Variants of an antibody Fv against the PH domain of human pleckstrin homology domain-containing family J member 1

Target: PAEMAAELGMRGPKKGSVLKRRLVKLVVNFLFYFRTDEAEPVGALLLERCRVVREEPGTFSISFIEDPERKYHFECSSEEQCQEWMEALRRASY

Starting Fv: VH: EVQLVQSGAEVKKPGASVKVSCKASGYNFTKYGIHWVRQAPGQGLEWIGGIIPLVGTPFYRRKFQGRVTMTADTSTSTVYMELSSLRSEDTAVYYCARPRPGFLSGLEYWGQGTLVTVSS VL: DVQVTQSPSSLSASVGDRVTITCRSSQSLYEDAIDDSFSWYLHKPGKAPQLLIYEPSNRASGVPDRFSGSGSGTDFTLTISSLQPEDFATYYCQQHVDLYSTFGQGTKVEIK

Backbone model:
């Protein structure tokens, strides 16, 4: 069961990557992402030894201590949503 | 120490099904996926799919969709792969494998392999 | 599914030679993915594959420094700087695209 779910903009760490719409679900310390019209996840991040950082208003990133240049970026629909997600992700990574 | 121990060799007839087990130990079973890879005689490695035990939802290579079922039993730390409607081309050694932390970091630990022979 | 083409299919080499193996992936599934990575494996008959390189330049635990990986985008390379007797084996690349994966066809490295 998901602790939180929302449709967010998401892009990976590679140069030139662009935001894609993904349904993102937080389950314990896994962050799953889905194509918005599909029931099966297409990807997942294990939230261990990671940092959640505000990048710009309404956006945040997740990076990993052992590879800090490997960053995943997320765009929320509001600053309030961004704050809510950052707090939940930090708590889940604890 | 991480270990993946698979069930023993199987001989099956065309049209039957086979279910191979992979018992994991030495790590937190629900924090990693388990992938399945096979190698037919004289062929290269072929990825079949995997499962994330916490979610219980598998992900399969399209070629196997409809014929393969992967399940996990967290109480015994065991993953199962069932392949149905067997053909002679399914004769292969089947491996389970666990990736490094994260799901994209490569398959670090491997089971010993299970030979499945499909013959009439 | 991502298609991965590995070359050469086989090569003959002597101990001490520098060996280079390449993999190239298709772009169709890459454009729809959030993330991808490459890994390299060594495989000998009768044994399970052994992870050599992940993401695509990090050596796995216990792998000698003569093995190195490089590449980005669609092109990736495994280099063995000075081939040793135990390195005669078949090598496979693997690309993960999000949760999904594909192996290259393999490169058999044989003694000359």
């Amino acid at each position: 069961p998901a602790e939180m779910a929302a449709e967010l903009g998401m892009r990976g760490p590679k140069k030139g990557s662009v935001l894609k719409r993904r349904l993102v679900k937080l389950v314990v310390n896994f962050l799953f992402y889905f194509r918005t019209d599909e029931a099966e996840p297409v990807g997942a991040l294990l939230l261990e030894r990671c940092r959640v950082v505000r990048e710009e208003p309404g956006t945040f990133s997740i990076s990993f201590i052992e590879d800090p240049e490997r960053k995943y970026h997320f765009e929320c629909s509001s600053e309030e949503q961004c704050q809510e997600w950052m707090e939940a992700l930090r708590r889940a990574s604890y | 120490e991480v270990q993946l121990v698979q069930s023993g060799a199987e001989v099956k007839k065309p049209g039957a099904s086979v279910k191979v087990s992979c018992k994991a130990s030495g790590y937190n079973f629900t924090k990693y996926g388990i992938h399945w890879v096979r190698q037919a005689p004289g062929q290269g490695l072929e990825w079949i799919g995997g499962i994330i035990p916490l979610v219980g939802t598998p992900f399969y290579r399209r070629k196997f969709q409809g014929r393969v079922t992967m399940t996990a039993d967290t109480s015994t730390s065991t993953v199962y792969m069932e392949l149905s409607s067997l053909r002679s081309e399914d004769t292969a050694v089947y491996y389970c494998a666990r990736p490094r932390p994260g799901f994209l970091s490569g398959l670090e630990y491997w089971g010993q392999g299970t030979l499945v022979t499909v013959s009439s | 599914d991502v298609q991965v083409t590995q070359s050469p299919s086989s090569l003959s080499a002597s101990v001490g030679d520098r060996v280079t193996i390449t993999c190239r992936s298709s772009q169709s599934l890459y454009e729809d993915a959030i993330d991808d990575s490459f890994s390299w494996y060594l495989h000998k008959p009768g044994k399970a594959p052994q992870l050599l390189i992940y993401e695509p330049s990090n050596r796995a635990s216990g792998v000698p420094d003569r093995f190195s990986g490089s590449g980005s985008g669609t092109d990736f390379t495994l280099t063995i700087s000075s081939l040793q007797p135990e390195d005669f084996a078949t090598y496979y690349c693997q690309q993960h695209v999000d949760l999904y994966s594909t192996f290259g066809q393999g490169t058999k490295v044989e003694i000359k």

The site combines a hydrophobic strand surface (F30, F32, V42, A44, L46) with a basic region (K14, K20, R22, R35, R70). Initially, CDR-H2 covers F30 and F32, the acidic CDR-L1 faces the basic region, and CDR-L3 pairs with the V42 backbone.

Binder residues are marked VH or VL, unmarked residues are the target's, and numbering is sequential along each chain. The parent is the best design so far. All structures and binding effects are computed rather than measured, so they may be mistaken.

1. The predicted outcome for VH K31Q/P58L with VL E31D/L99V is a large loss against the starting parent. VL V99 keeps the backbone hydrogen bond to V42 but loses leucine's packing on P41, while VL D31 gains a backbone bond to K20. These small differences don't explain the drop.

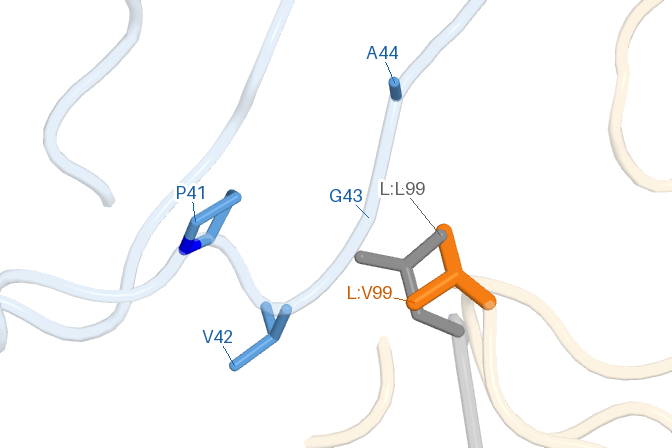
VL L99V near P41, V42 and G43, with the old side chain gray, the new one orange and target residues blue. Throughout, dashed lines are the polar contacts of just the one model drawn; the description keeps to bonds found in a majority of the models.

2. The VH T30M plus VL D35W/L99Y variant is predicted to bind far worse. It has no reliable pose, but in the parent VL D35 forms a salt bridge with R70 and a hydrogen bond with Y72. Tryptophan removes that charge, and either new aromatic ring could crowd the interface.

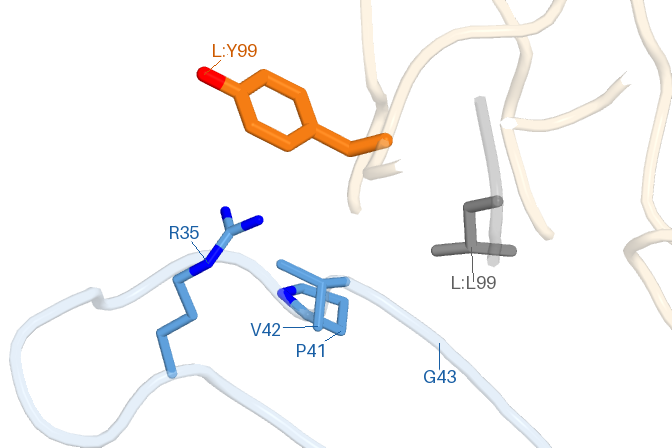
VL L99Y overlaid on the parent's pose, near R35, P41 and V42.

3. There is reason to expect much weaker binding from VH F103H with VL Y30R/D32L/D35N. The complex is uncertain. The changes remove the acids that pair with R35 and R70 and make VH 103, which lay against F30 and A44, more polar. Any of these could contribute.

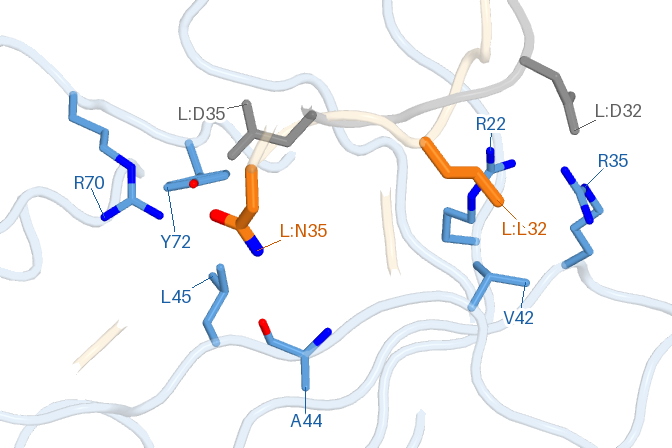
VL D35N and VL D32L overlaid on the parent's pose, with R22, R35, R70 and Y72.

4. With VH R100P and VL Y100P present, modelled binding appears greatly diminished. VH R100 had no stable contact and VL Y100 only grazed E40 and P41, so lost contacts explain little. No dependable pose emerges; perhaps one of the prolines distorts its loop.

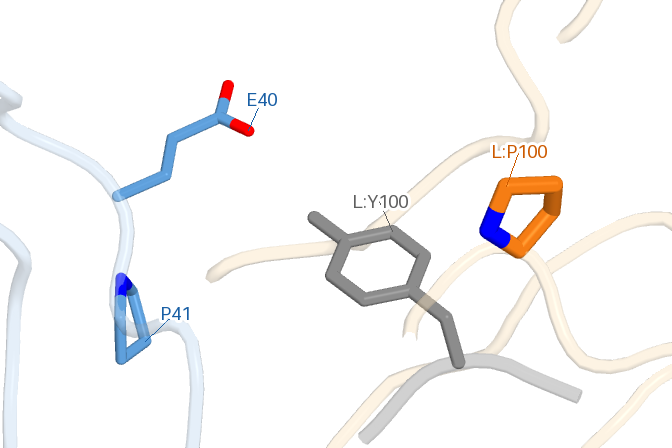
VL Y100P overlaid on the parent's pose, beside E40 and P41.

5. Against the parent, the predicted outcome for VH L54V with VL L99S is a gain. VL S99 gives up leucine's packing but keeps the V42 backbone pairing and adds a hydrogen bond to the A44 backbone, suggesting that a small hydroxyl suits this strand. VH V54 stays on F30 and trades V27 for V28, while VH T57 and VH F59 gain packing. Both changes carry forward.

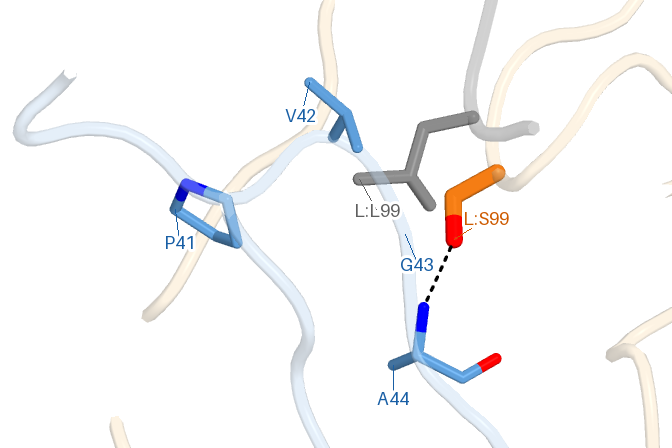
VL L99S beside P41, V42, G43 and A44.

6. The VH T30M/K31V/G102E variant is expected to bind far worse. VH V31 packs against F30 and F32 but loses lysine's salt bridge to E48, and VH E102 loses glycine's backbone pairing with L46. The pose shifts and CDR-H2 contacts rearrange, possibly because there is little room for a side chain at VH 102.

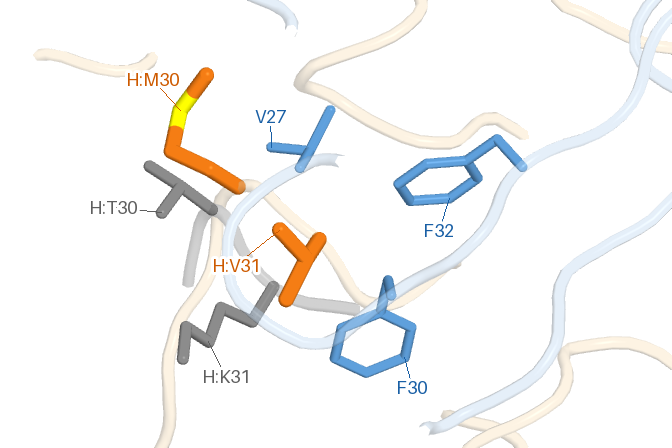
VH K31V and VH T30M near V27, F30 and F32, with the parent overlaid on the new pose.

7. Expect much weaker binding from VH V54L/P101E with VL D32G/D35K. No pose is trustworthy, but charge offers a plausible reason. The salt bridges to R35 and R70 lose their acids, a lysine faces the basic region, and glutamate replaces a proline that rested on L46 and the acidic E48.

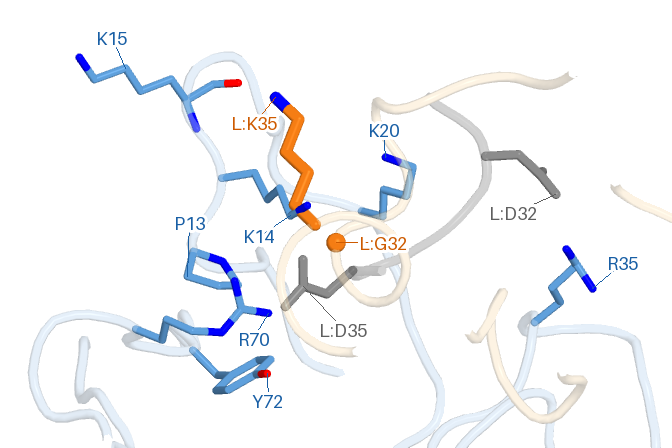
VL D35K and VL D32G overlaid on the parent's pose, with K14, R35, R70 and Y72.

8. In the presence of VH L104S and VL S99D, computed binding falls sharply. VH S104 loses leucine's hydrophobic contact with A44 and L46. VL D99 keeps the V42 pairing but loses the A44 bond, perhaps because a carboxylate cannot donate a hydrogen bond as serine can.

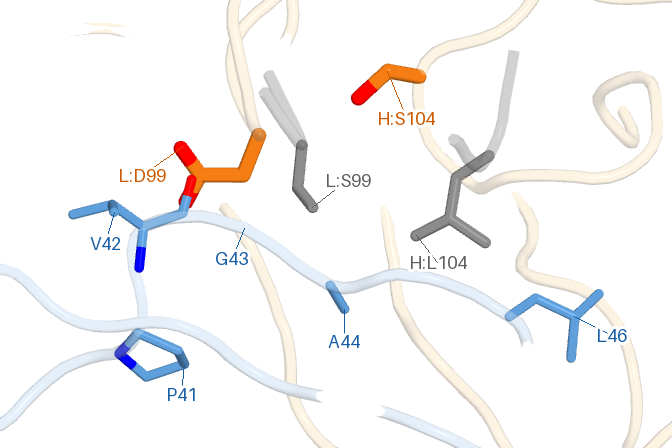
VL S99D and VH L104S with V42, A44 and L46.

9. The predicted result for VH T30P/Y32R/G102V with VL Y54I is a loss relative to the parent. VH Y32 packed against L46 and VH G102 paired with its backbone, whereas their replacements only brush it. The salt bridge from VH K31 to E48 also goes, so this side of the interface seems to loosen.

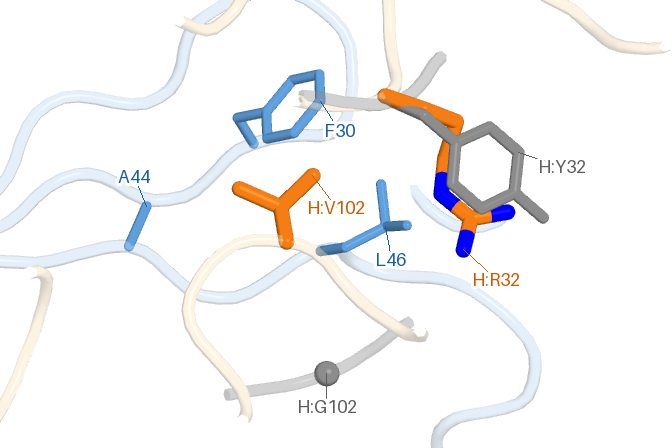
VH G102V and VH Y32R near F30, A44 and L46, with the parent overlaid on the new pose.

10. The VH L104N plus VL D35I/S99G/Y100L variant is predicted to bind far worse. It cannot be placed with confidence. A polar amide replaces the leucine on A44 and L46, and the side chains that bonded to R70, Y72 and A44 are gone, so several mismatches may add up.

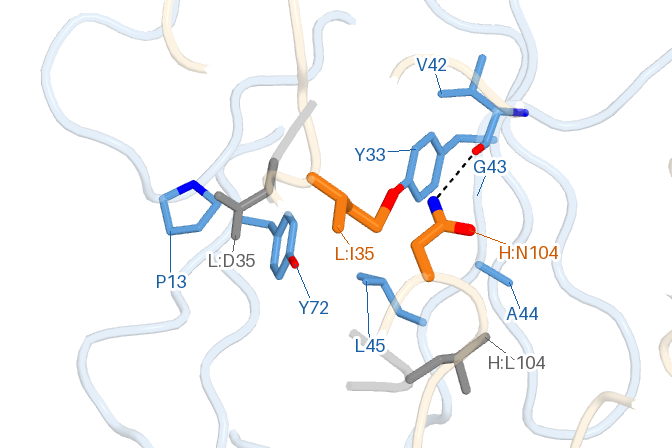
VL D35I and VH L104N with P13, A44, L45 and Y72.

11. There is reason to expect that VH L104I with VL E31I weakens binding greatly. VL I31 gains a backbone bond to K20, but VH I104 no longer holds A44 and L46. Isoleucine is just as hydrophobic, so its branching near the backbone may be the difficulty.

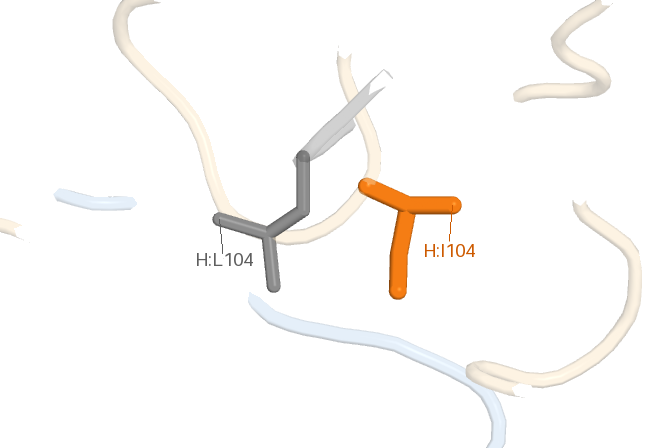
VH L104I with the parent overlaid on the new pose and no target residue close enough to draw.

12. With VH V54H and VL D32E, modelled binding appears much reduced. VH H54 keeps V28 but loses F30. VL E32 keeps the backbone bond to R22 but loses the R35 salt bridge despite its unchanged charge, which suggests that the acid's length matters.

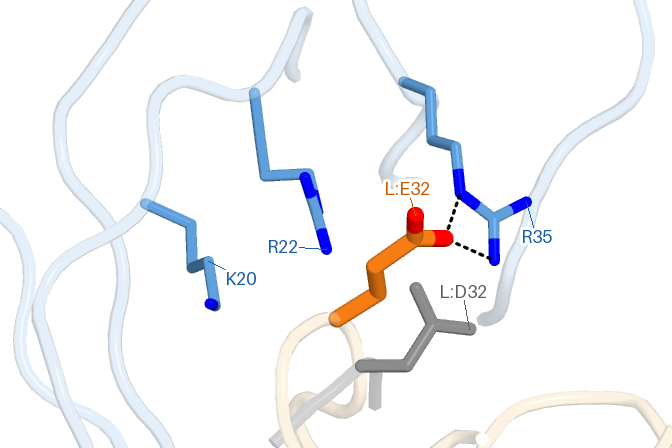
VL D32E with K20, R22 and R35.

13. For VH P101V with VL D35L, the computed outcome is a large loss. VL L35 still sits against P13 and Y72 but cannot make aspartate's polar bonds, and VH V101 loses proline's packing on L46 and E48. A new salt bridge from VH R100 to D67 apparently fails to compensate.

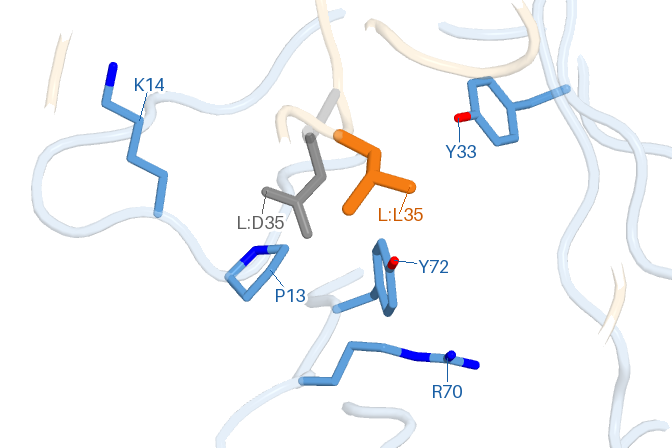
VL D35L with P13, R70 and Y72.

14. The VH F59Y/P101Y/F103V plus VL D98N variant is expected to bind far worse. In the parent, VH F59 lies against F32, P41, V42 and G43, where an added hydroxyl might not fit, and VL D98 hydrogen-bonds to Y33. Tyrosine at VH 101 also adds bulk near L46. Without a credible pose, the cause stays open.

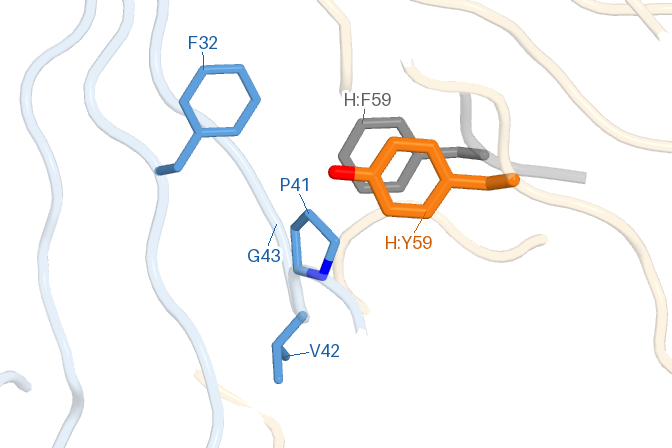
VH F59Y with F32, P41, V42 and G43.

15. Expect stronger binding from VH V54L with VL E31Q/P56D. VL D56 forms a salt bridge with K14 where proline had no lasting contact, and VL Y100 gains a hydrogen bond to the P41 backbone. The restored VH L54 still touches V28 and F30, and VL Q31 still only skims K20, so the new charge pair is the likeliest explanation, though it isn't tested alone. This becomes the parent.

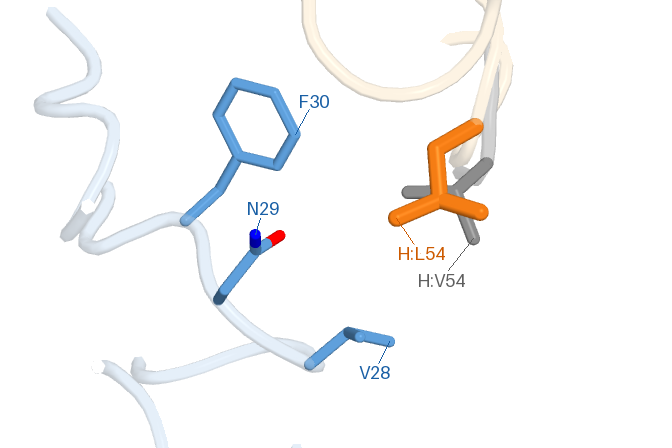
VH V54L beside V28, N29 and F30.

16. In the presence of VH F103Y and VL D36S, predicted binding is about unchanged. VH Y103 keeps the ring's packing and adds hydrogen bonds to Y33 and the A44 backbone. VL S36 keeps its backbone bonds but gives up a salt bridge to K14. The effects may cancel, and the parent stays.

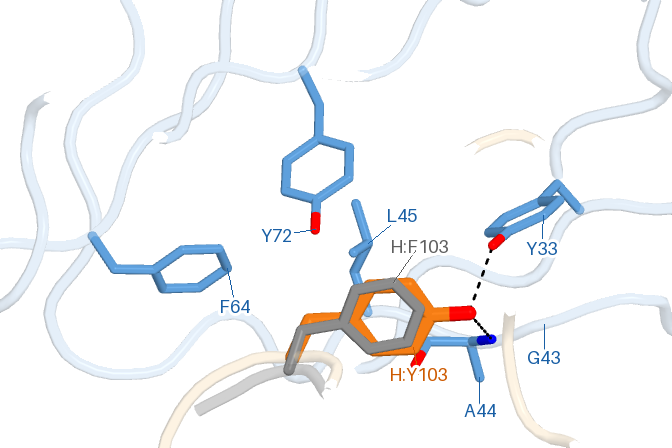
VH F103Y with Y33, A44, L45 and Y72.

17. Compared with the parent, VL E55D/D56Y gives a large predicted loss. VL D55 still puts a negative charge near D67, while VL Y56 loses the K14 salt bridge. VL D36 also loses its backbone bond to K14, supporting the idea that holding this lysine matters.

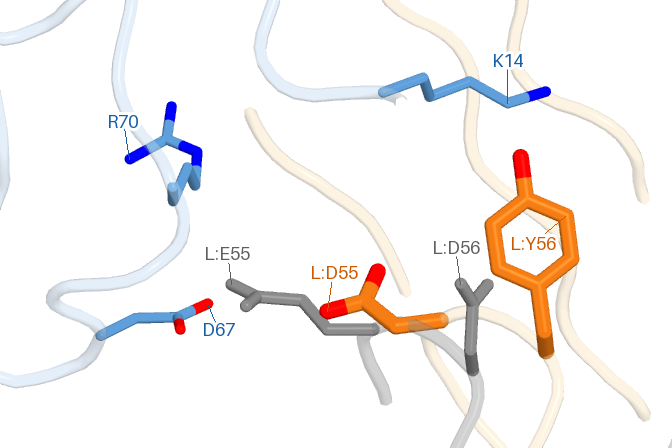
VL E55D and VL D56Y with K14, D67 and R70.

18. The VH R100P/F103Y plus VL D36S/Y100F variant is predicted to bind better. VH Y103 leaves the Y33 and A44 surface to hydrogen-bond with D67 and lie against R70, and VH G102 gains a backbone bond to R70. VL F100 stays on V42 without the P41 bond, and the salt bridges from VL 35 to R70 and VL 36 to K14 go. Since the pair in variant 16 was neutral, the gain seems to need VH R100P, VL Y100F or both. The proline makes no stable contact and may reshape CDR-H3. All four changes are kept.

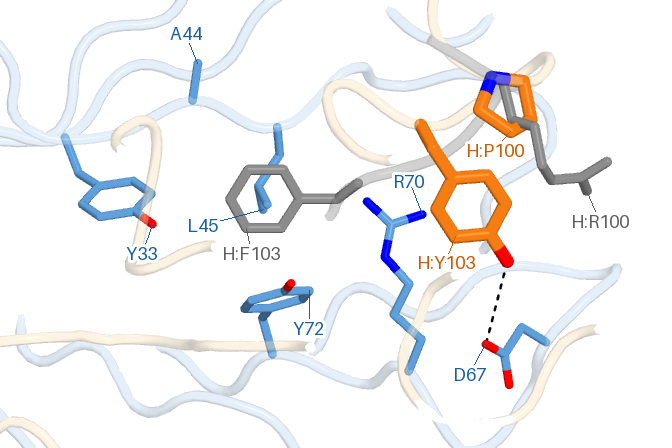
VH F103Y and VH R100P with Y33, A44, D67 and R70.

Variant 18 is the best overall, with a confidently modelled interface and far better predicted binding than the start. It differs from the start by VH R100P/F103Y and VL E31Q/D36S/P56D/L99S/Y100F.

Final Fv: VH: EVQLVQSGAEVKKPGASVKVSCKASGYNFTKYGIHWVRQAPGQGLEWIGGIIPLVGTPFYRRKFQGRVTMTADTSTSTVYMELSSLRSEDTAVYYCARPPPGYLSGLEYWGQGTLVTVSS VL: DVQVTQSPSSLSASVGDRVTITCRSSQSLYQDAIDSSFSWYLHKPGKAPQLLIYEDSNRASGVPDRFSGSGSGTDFTLTISSLQPEDFATYYCQQHVDSFSTFGQGTKVEIK

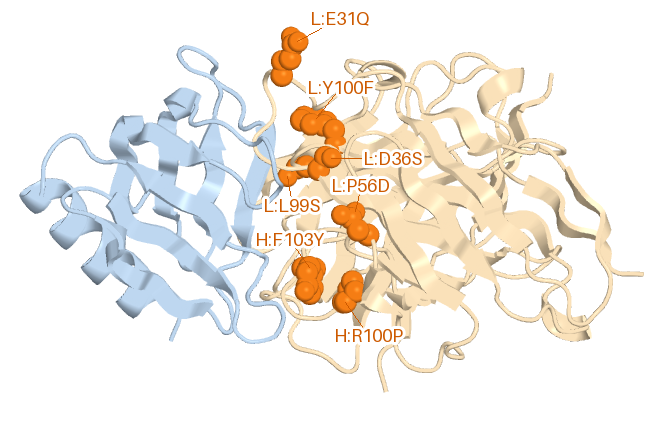
The final complex, with the target pale blue, the binder pale orange and side chains that differ from the start as orange spheres.

Because the changes came in groups, preferences at single positions are inferences. Facing the basic region, the predictions favor short acids: VL D32 for R22 and R35, VL D35 for Y72 and a nearby base (K14 in the final model), and VL D56 for K14. VL I34 supplies packing among them, and VL D98 bonds to Y33. Along the V42 to A44 strand, they favor a small hydroxyl at VL 99.

On the hydrophobic surface, they favor nonpolar side chains at VH 52, 54 and 55, phenylalanine at VH 59 and leucine at VH 104, supported by VH K31 opposite E48 and a CDR-H3 that keeps VH P101, VH G102 and a phenylalanine or tyrosine at VH 103. They argue against removing the acids at VL 32, 35 and 56, lengthening VL D32, enlarging VH G102, or making VH 104 polar or beta-branched. Be careful about blaming every change in a losing group, though: VH R100P appears in both a large predicted loss and the best design.